A minibinder for a tail assembly chaperone

The binder covers a mostly helical surface of its target, a tail assembly chaperone, where nonpolar side chains lie beside acidic ones. It has 89 residues and meets this surface with its first and third helices.

Target sequence: MKEITKKIEYKGNEYKLVFNLNVMEEIQNKYGTVARWGEITDGGKKNEPNIKALRFGITCMINEGIEIDNDEKGTDIPLLTEKQVGRIISELGIEEVAEQMQSAVVDSTKSSEKNS

Starting binder: NEEEEEEIIPLLKLIAAIILLLFFAIRKYRKAKKKEGGDAEEVEILEKKIKERKEEALKLIEEARKKHGGRSERVKKELNEAERIVRNA

Backbone model:
Amino acid sequence: MKEITKKIEYKGNEYKLVFNLNVMEEIQNKYGTVARWGEITDGGKKNEPNIKALRFGITCMINEGIEIDNDEKGTDIPLLTEKQVGRIISELGIEEVAEQMQSAVVDSTKSSEKNS
Amino acid sequence: NEEEEEEIIPLLKLIAAIILLLFFAIRKYRKAKKKEGGDAEEVEILEKKIKERKEEALKLIEEARKKHGGRSERVKKELNEAERIVRNA
Repeated sequence: MKEITKKIEYKGNEYKLVFNLNVMEEIQNKYGTVARWGEITDGGKKNEPNIKALRFGITCMINEGIEIDNDEKGTDIPLLTEKQVGRIISELGIEEVAEQMQSAVVDSTKSSEKNS
Repeated sequence: NEEEEEEIIPLLKLIAAIILLLFFAIRKYRKAKKKEGGDAEEVEILEKKIKERKEEALKLIEEARKKHGGRSERVKKELNEAERIVRNA
């Protein structure tokens, strides 16, 4: 087990949250920088995360995990739409999903330390 | 470009983590401050944590700028935005 992977569980499905180059490039394309995406996700001056930015980031992270699994297992499991991810956020709660995303991003910095 | 991408990946992850960790602490601070009869000790602990994260973030950003800052416009843009965000947070 070489990588730490955070997951979101919803209705019996487990969705890995992968934060790699592909995800970061999608975020850069949409928001200019990953730093700006992080700022927008906080919702500026509000006490809750920005739903659109959170949903976009989570969708990218889940779908990268699905694509990696498909490649490794030879499967063709369909990706989630942002609408489907929006339902997951609604059911689990905005703050819970934001915490899981933050944990996944932080954990992604730790996995590269073991592959010197 | 492959060498540059391998060096950029840890940097981008670090920038994302720095920003998210900082604003996670700020969100908790805002929540703690808005409670009626709020826990003054919790607010003080969170204020200290935010200050420490800003200082650490600026240090890490400057170290990254020395190591990577002249390599590409992508890297320069990311570091400049990260610093602006941390200083204004």

All structures and binding effects here are computed, and none has been tested by experiment. Swapped residues belong to the binder, and the partners they touch belong to the target.

1. Lys13, in the first helix, rests against target Phe19, Met24 and Ser108, hydrogen-bonding to the serine's backbone. Glu81, in the third, touches Thr33. Is Lys13Leu/Glu81Asp a help, a hindrance, or neither? Prediction: a large hindrance. Asp81 gains a hydrogen bond to Thr33, but Leu13 loses Ser108, suggesting that lysine's polar tip matters.

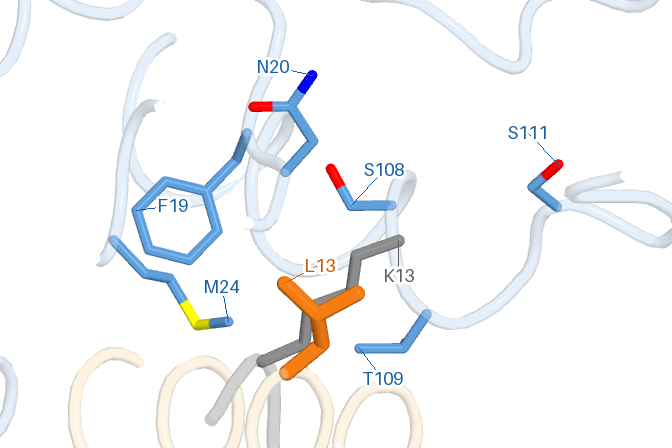
Lys13Leu, with the old side chain gray, the new one orange, and target residues including Phe19, Met24 and Ser108 blue. Each close-up shows one of several predicted models, with close polar atoms joined by dashes; the text follows the consensus of the predictions, so the two can differ.

2. Phe23 lies on target Glu39 and Asp42, which form salt bridges with binder Arg84 and Arg30 respectively. Is Phe23Ile/Arg30Lys/Arg84Glu tolerated without loss of affinity? Prediction: no, affinity drops. Both bridges disappear and Ile23 keeps only Asp42, probably loosening the hold on this acidic patch.

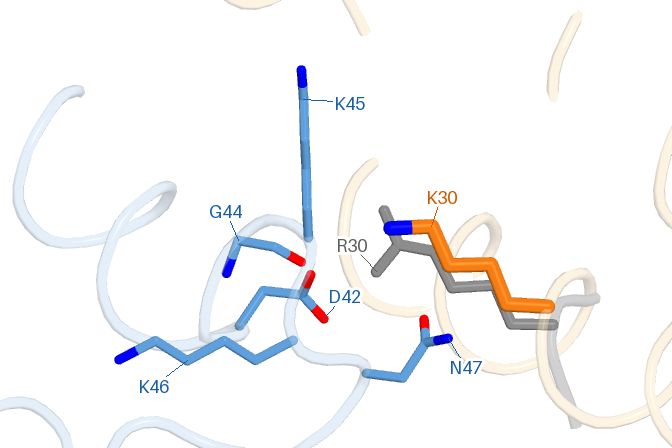
Arg30Lys beside target Asp42, Gly44 and Lys45.

3. Phe23 again starts on that acidic pair, Glu73 has no steady partner, and Arg74 pairs with target Glu25 and touches Gln28. Does Phe23Leu/Glu73Lys/Arg74Gln impair binding? Prediction: no, binding improves, and this becomes the running best. Leu23 retains both acids, while Gln74 trades the salt bridge for a hydrogen bond to the Gly32 backbone. Either a closer fit or that bond could contribute.

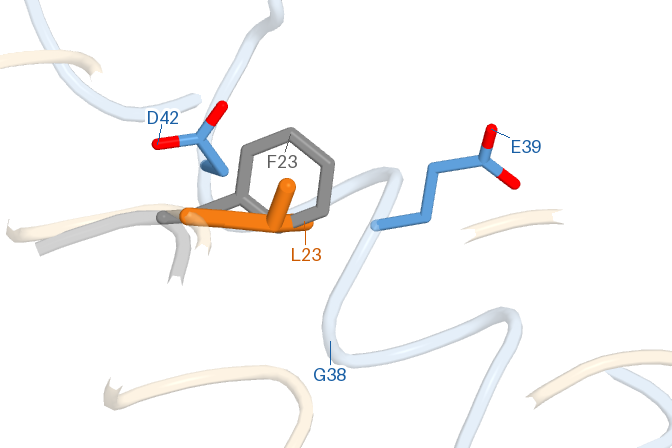
Phe23Leu beside target Gly38, Glu39 and Asp42.

4. Leu20 nestles among target Trp37, Gly38, Met101, Gln102 and Val105. Phe24 touches Asp42, Ala98 and Gln102, and Glu78 hydrogen-bonds to Gln28 and the backbone of Val34 and Ala35. Should Leu20Phe/Phe24Tyr/Glu78Arg increase affinity? Prediction: no, a large decrease is expected. No reliable binding arrangement emerges, perhaps because Phe20 crowds its site and arginine cannot accept glutamate's hydrogen bonds.

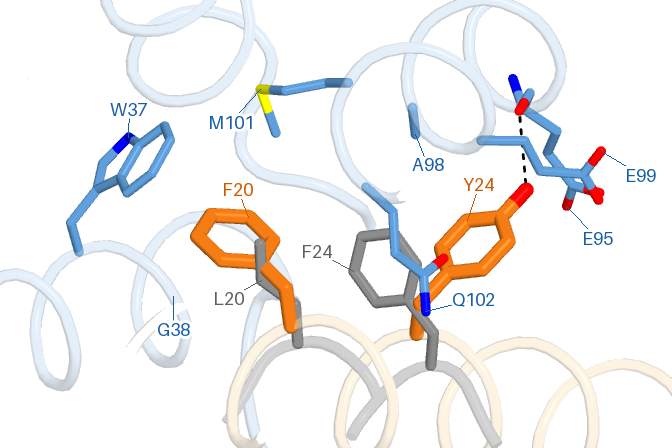
Leu20Phe/Phe24Tyr with target Trp37, Ala98, Met101 and Gln102.

5. Leu14 grazes target Thr109, the binder's Leu21 lies on Gln102 and Val106, and Glu81 touches Thr33. In which direction does Leu14Phe/Leu21Tyr/Glu81Ile push binding? Prediction: sharply downward. Ile81 adds Ala35 and Arg36, but Tyr21 only brushes Gln102, and binder Lys28 loses its salt bridge to Glu99. The tyrosine ring may fit poorly where leucine sat.

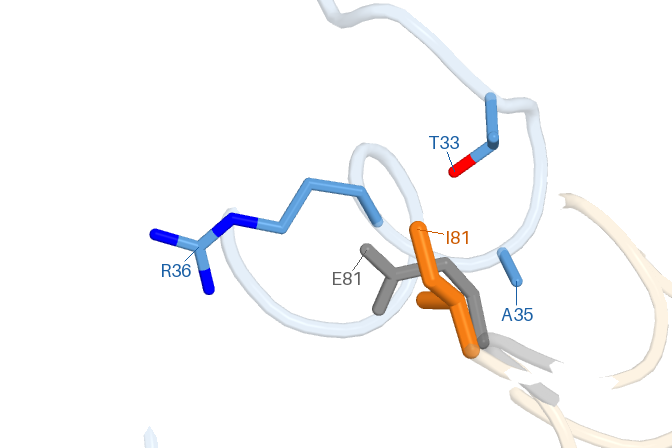
Glu81Ile beside target Thr33, Ala35 and Arg36.

6. Pro10 has no steady partner, and Glu81 sits on target Thr33 near the like-charged Glu39. Is the Pro10Asp/Glu81Asp variant tighter or looser than the running best? Prediction: tighter, and both swaps carry forward. Asp10 hydrogen-bonds to Ser112 and Asp81 to Thr33, where the shorter acid may also ease repulsion. Since Asp81 appears in round 1 too, Lys13Leu looks the likelier cause of that loss.

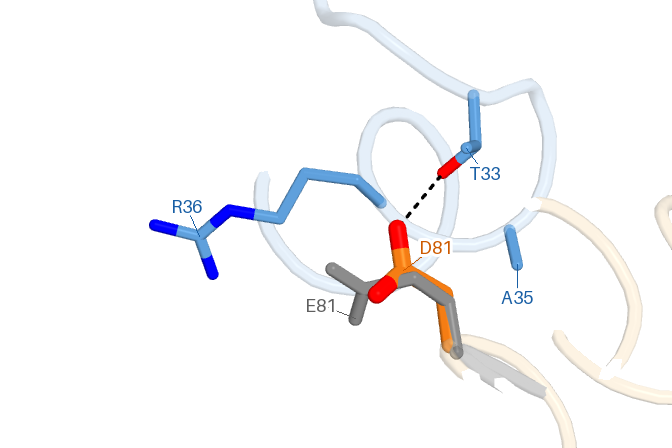
Glu81Asp beside target Thr33, Ala35 and Arg36.

7. Phe24 covers target Asp42, Ala98 and Gln102, while Lys31 pairs with Glu95. What is your verdict on Phe24His/Lys31Ser: help, hindrance, or neither? Prediction: neither, really, so the running best stands. His24 keeps only Gln102 and Ser31 drops the salt bridge, but binder Arg27 picks up Glu95, which may compensate.

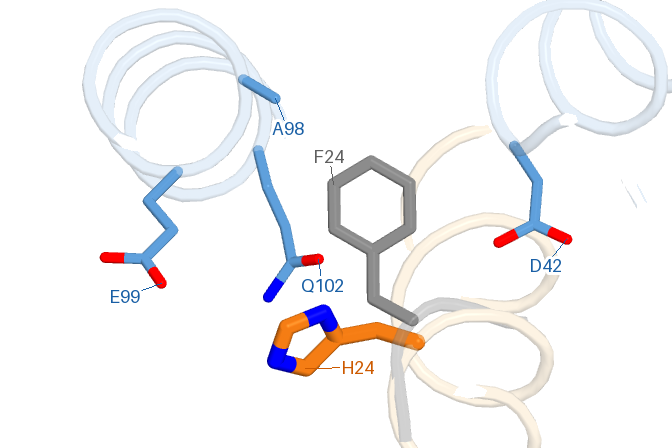
Phe24His with target Asp42, Ala98 and Gln102.

8. Lys13 lies along target Phe19, Met24 and Ser108 and now bonds to Ser112. Leu20 fills the Trp37 site, and Arg30 bonds to the Gly44 backbone. Does affinity survive Lys13Ser/Leu20His/Arg30Ser? Prediction: no, much of it is lost. Both serines make little or no contact. His20 hydrogen-bonds to Asp42 but leaves Met101 and Val105, so lost nonpolar packing is a plausible cause.

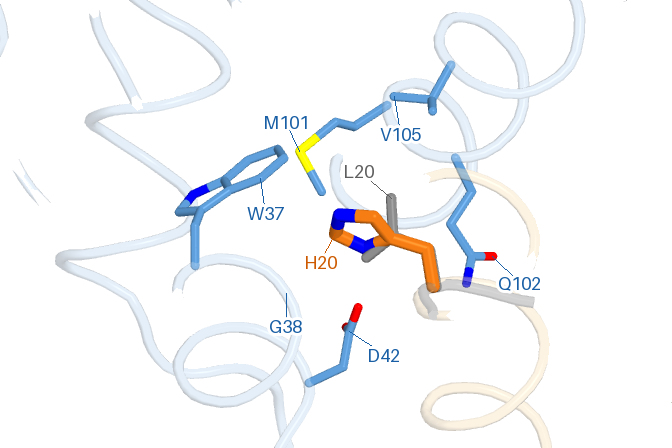
Leu20His with target Trp37, Asp42, Met101 and Val105.

9. Ile15 rests on target Val34 and Ala35, and Leu23 on Glu39 and Asp42. Does Ile15Phe/Leu23Tyr impair binding? Prediction: yes, severely. Tyr23 keeps its partners and adds Gly43, but Phe15 finds no steady contact and binder Ala16 loses Val34. The bulky rings may keep the helix from seating closely.

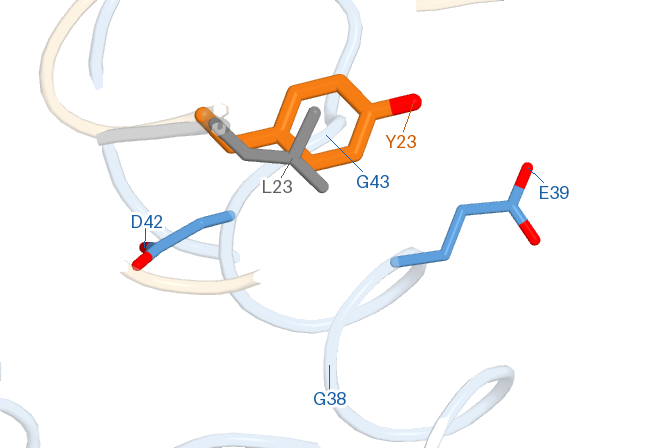
Leu23Tyr beside target Glu39, Asp42 and Gly43.

10. Lys13 reaches past target Phe19 and Met24 to Ser112, Asp81 bonds to Thr33, and Ala82 skims Ala35. Is Lys13Ile/Asp81Glu/Ala82Asp expected to raise affinity? Prediction: no, it falls steeply. The binder shifts, Ile13 meets target Leu21 and Met24, and the hydrogen bonds to Ser112 and Thr33 vanish. Disturbing both helices at once may explain the movement.

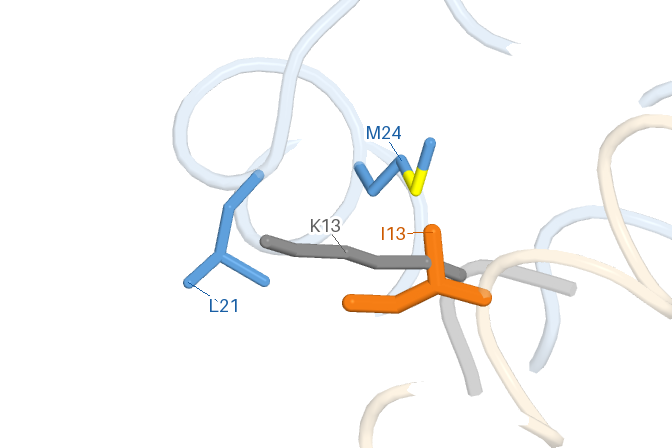
Lys13Ile near target Leu21 and Met24, with the old binder overlaid on the new pose.

11. Asp10 bonds to target Ser112, and Leu20 sits among Trp37, Met101 and Val105. Which way does Asp10Asn/Leu20Arg move binding? Prediction: far downward. The binder cannot be placed with confidence, so its new contacts are unknown. Burying arginine's charge in a largely nonpolar site would probably be costly.

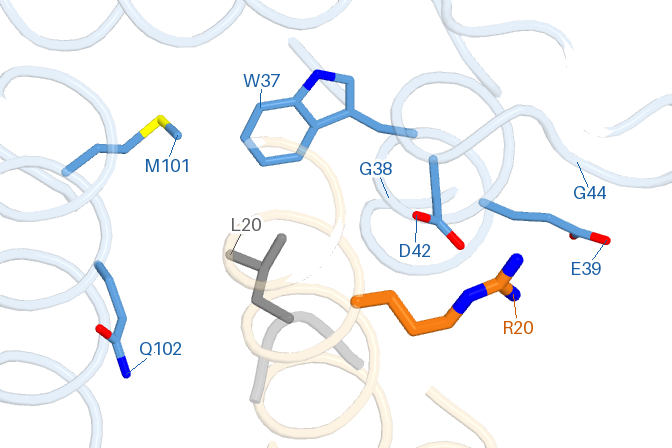
Leu20Arg with target Trp37, Asp42 and Met101.

12. Leu23 touches target Glu39 and Asp42, and Ile85 touches Ala35 and Glu39. Does the Leu23Ile/Ile85Val variant bind more tightly or more loosely than the running best? Prediction: more loosely. Val85 keeps its partners, while Ile23 gains Gly38 but, as in round 2, loses Glu39. Branching next to the backbone may suit this position poorly.

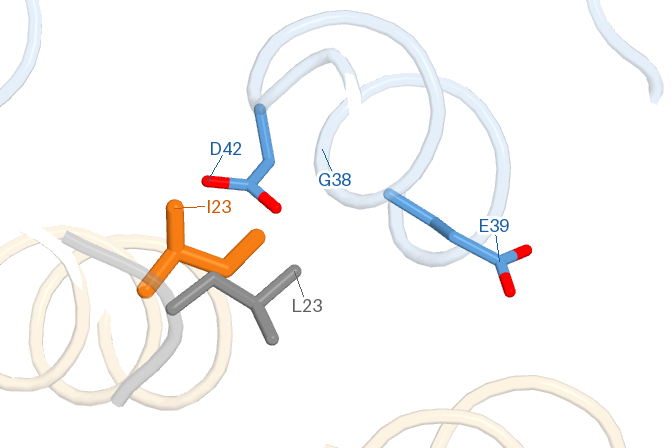
Leu23Ile beside target Gly38, Glu39 and Asp42.

13. Ile19 lies over target Ala35 and Gly38, and the binder's Leu21 over Gln102 and Val106. Would you call Ile19Leu/Leu21Ala a help, a hindrance, or neither? Prediction: a hindrance. Leu19 keeps only Ala35, and Ala21 scarcely reaches Gln102. Packing apparently thins on both flanks of the helix.

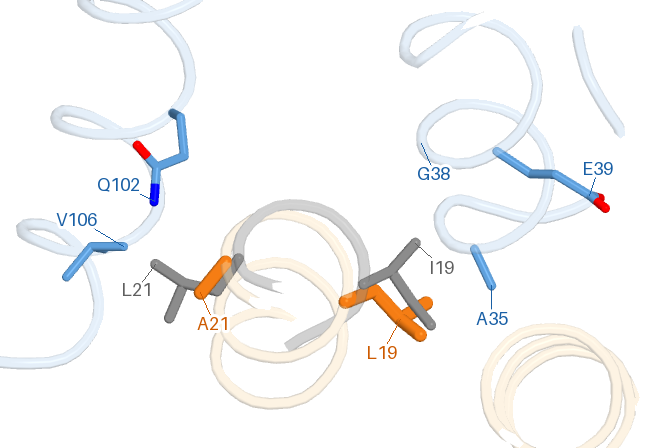
Ile19Leu/Leu21Ala with target Ala35, Gly38, Gln102 and Val106.

14. Leu12 and Lys13 both touch target Met24, Lys13 bonds to Ser112, and Arg27 pairs with Asp42 while bonding to its backbone and that of Lys46. Is Leu12Ile/Lys13Met/Arg27Met tolerated? Prediction: no, affinity drops greatly. Ile12 keeps Met24, Met13 lies on Phe19 and Ser108, and Met27 meets Pro49. Methionine offers length but seemingly cannot make up for the lost polar contacts.

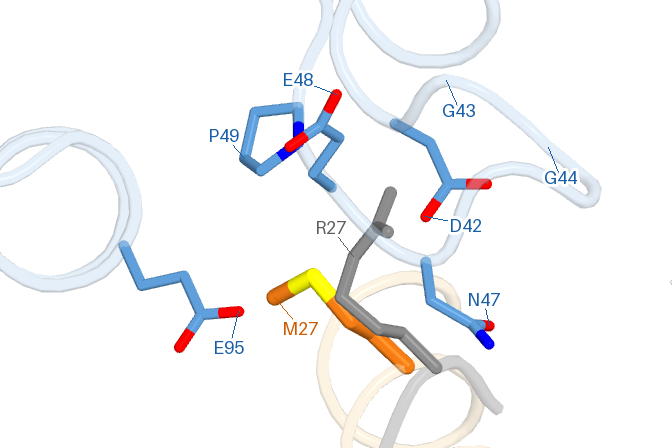
Arg27Met with target Asp42, Glu48 and Pro49.

15. Phe24 contacts target Asp42, Ala98 and Gln102, while Glu78 bonds to Gln28 and the backbone of Val34 and Ala35. Does Phe24Leu/Glu78Asp impair binding? Prediction: yes, binding weakens. Leu24 keeps only Gln102, and Asp78 loses the Ala35 bond. His24 sheds the same contacts in round 7 with no net cost, so suspicion falls on aspartate's shorter reach.

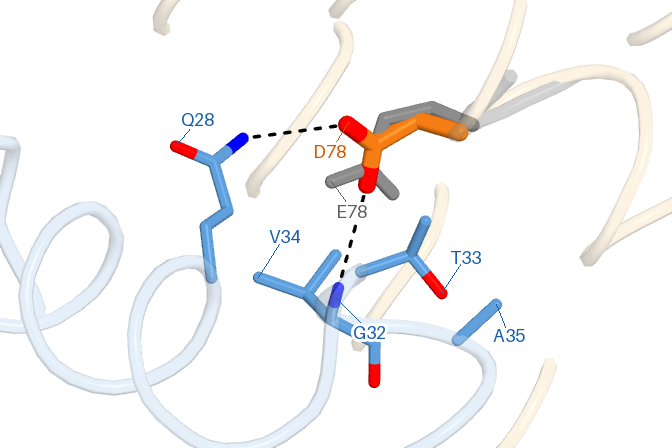
Glu78Asp beside target Gln28, Val34 and Ala35.

16. Ile19 covers target Ala35 and Gly38, Leu23 meets Glu39 and Asp42, and Ala82 brushes Ala35. Should we expect higher affinity from Ile19Glu/Leu23Val/Ala82Leu? Prediction: no, much lower. There is no dependable complex to inspect, though an acid at position 19 could both spoil packing and repel the target's nearby acids.

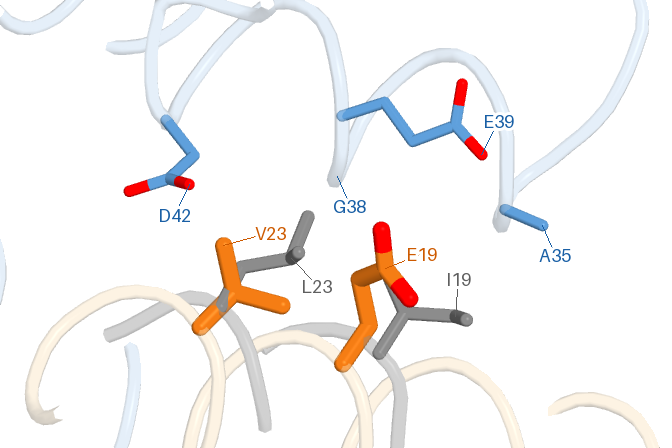
Ile19Glu/Leu23Val with target Ala35, Gly38, Glu39 and Asp42.

17. Leu12 rests on target Met24, and Leu20 occupies the Trp37 site. In which direction does Leu12Tyr/Leu20Ile push binding? Prediction: it stays about level, and the running best is kept. Tyr12 adds Gln28, and Ile20 retains every partner except Gly38. A nonpolar side chain of leucine's size appears sufficient at position 20.

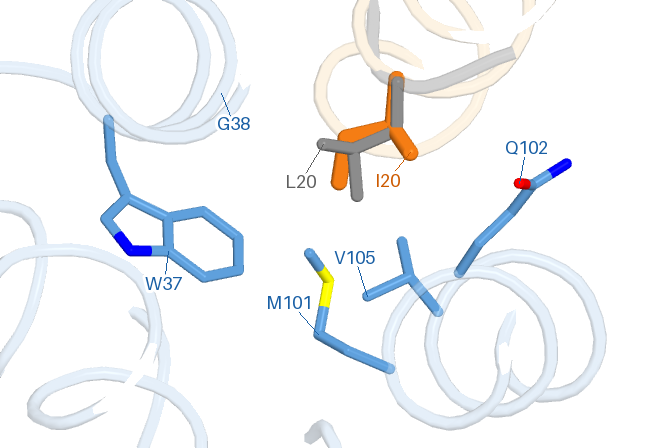
Leu20Ile among target Trp37, Met101, Gln102 and Val105.

18. Asp10 bonds to target Ser112, and Ala82 just reaches Ala35. Is the Asp10Asn/Ala82Arg variant tighter or looser than the running best? Prediction: far looser. Its placement is too uncertain for contacts to explain why. Earlier designs dock without any steady contact at position 10, which hints that bulk at 82 is the greater problem.

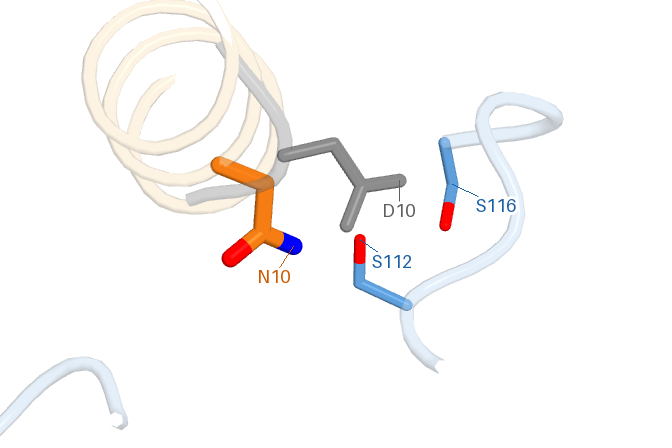
Asp10Asn near target Ser112 and Ser116.

The best design overall comes from round 6. It carries Pro10Asp/Phe23Leu/Glu73Lys/Arg74Gln/Glu81Asp, has a confidently modeled interface, and is predicted to bind better than the start.

Final binder: NEEEEEEIIDLLKLIAAIILLLLFAIRKYRKAKKKEGGDAEEVEILEKKIKERKEEALKLIEEARKKHGGRSKQVKKELNDAERIVRNA

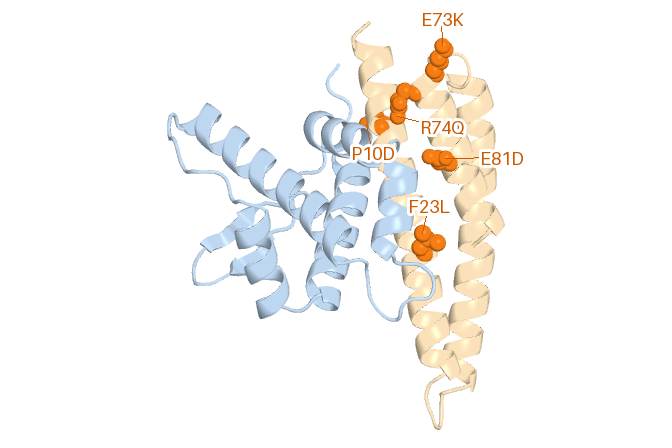
The final complex, with the target pale blue, the binder pale orange, and side chains that differ from the start as orange spheres.

What does this target want from a binder? Every round combines swaps, so lessons about single positions are inferences. On the binder's first helix, the predictions favor medium-sized aliphatic side chains: Ile15, Ile19, Leu21, Leu23, and leucine or isoleucine at 20 against target Trp37, Met101 and Val105. Polar anchors flank them, with Asp10 and Lys13 reaching target Ser112 and Arg27 pairing with target Asp42. On the third helix, they favor Gln74, Glu78 and Asp81 for hydrogen bonds along target Gly32 to Ala35, and a small residue at 82.

Binder positions 12, 24 and 31 seem more forgiving. The predictions argue against replacing Lys13, shortening Glu78, enlarging Ala82, branching near the backbone at 23, or putting rings or charges into the aliphatic core.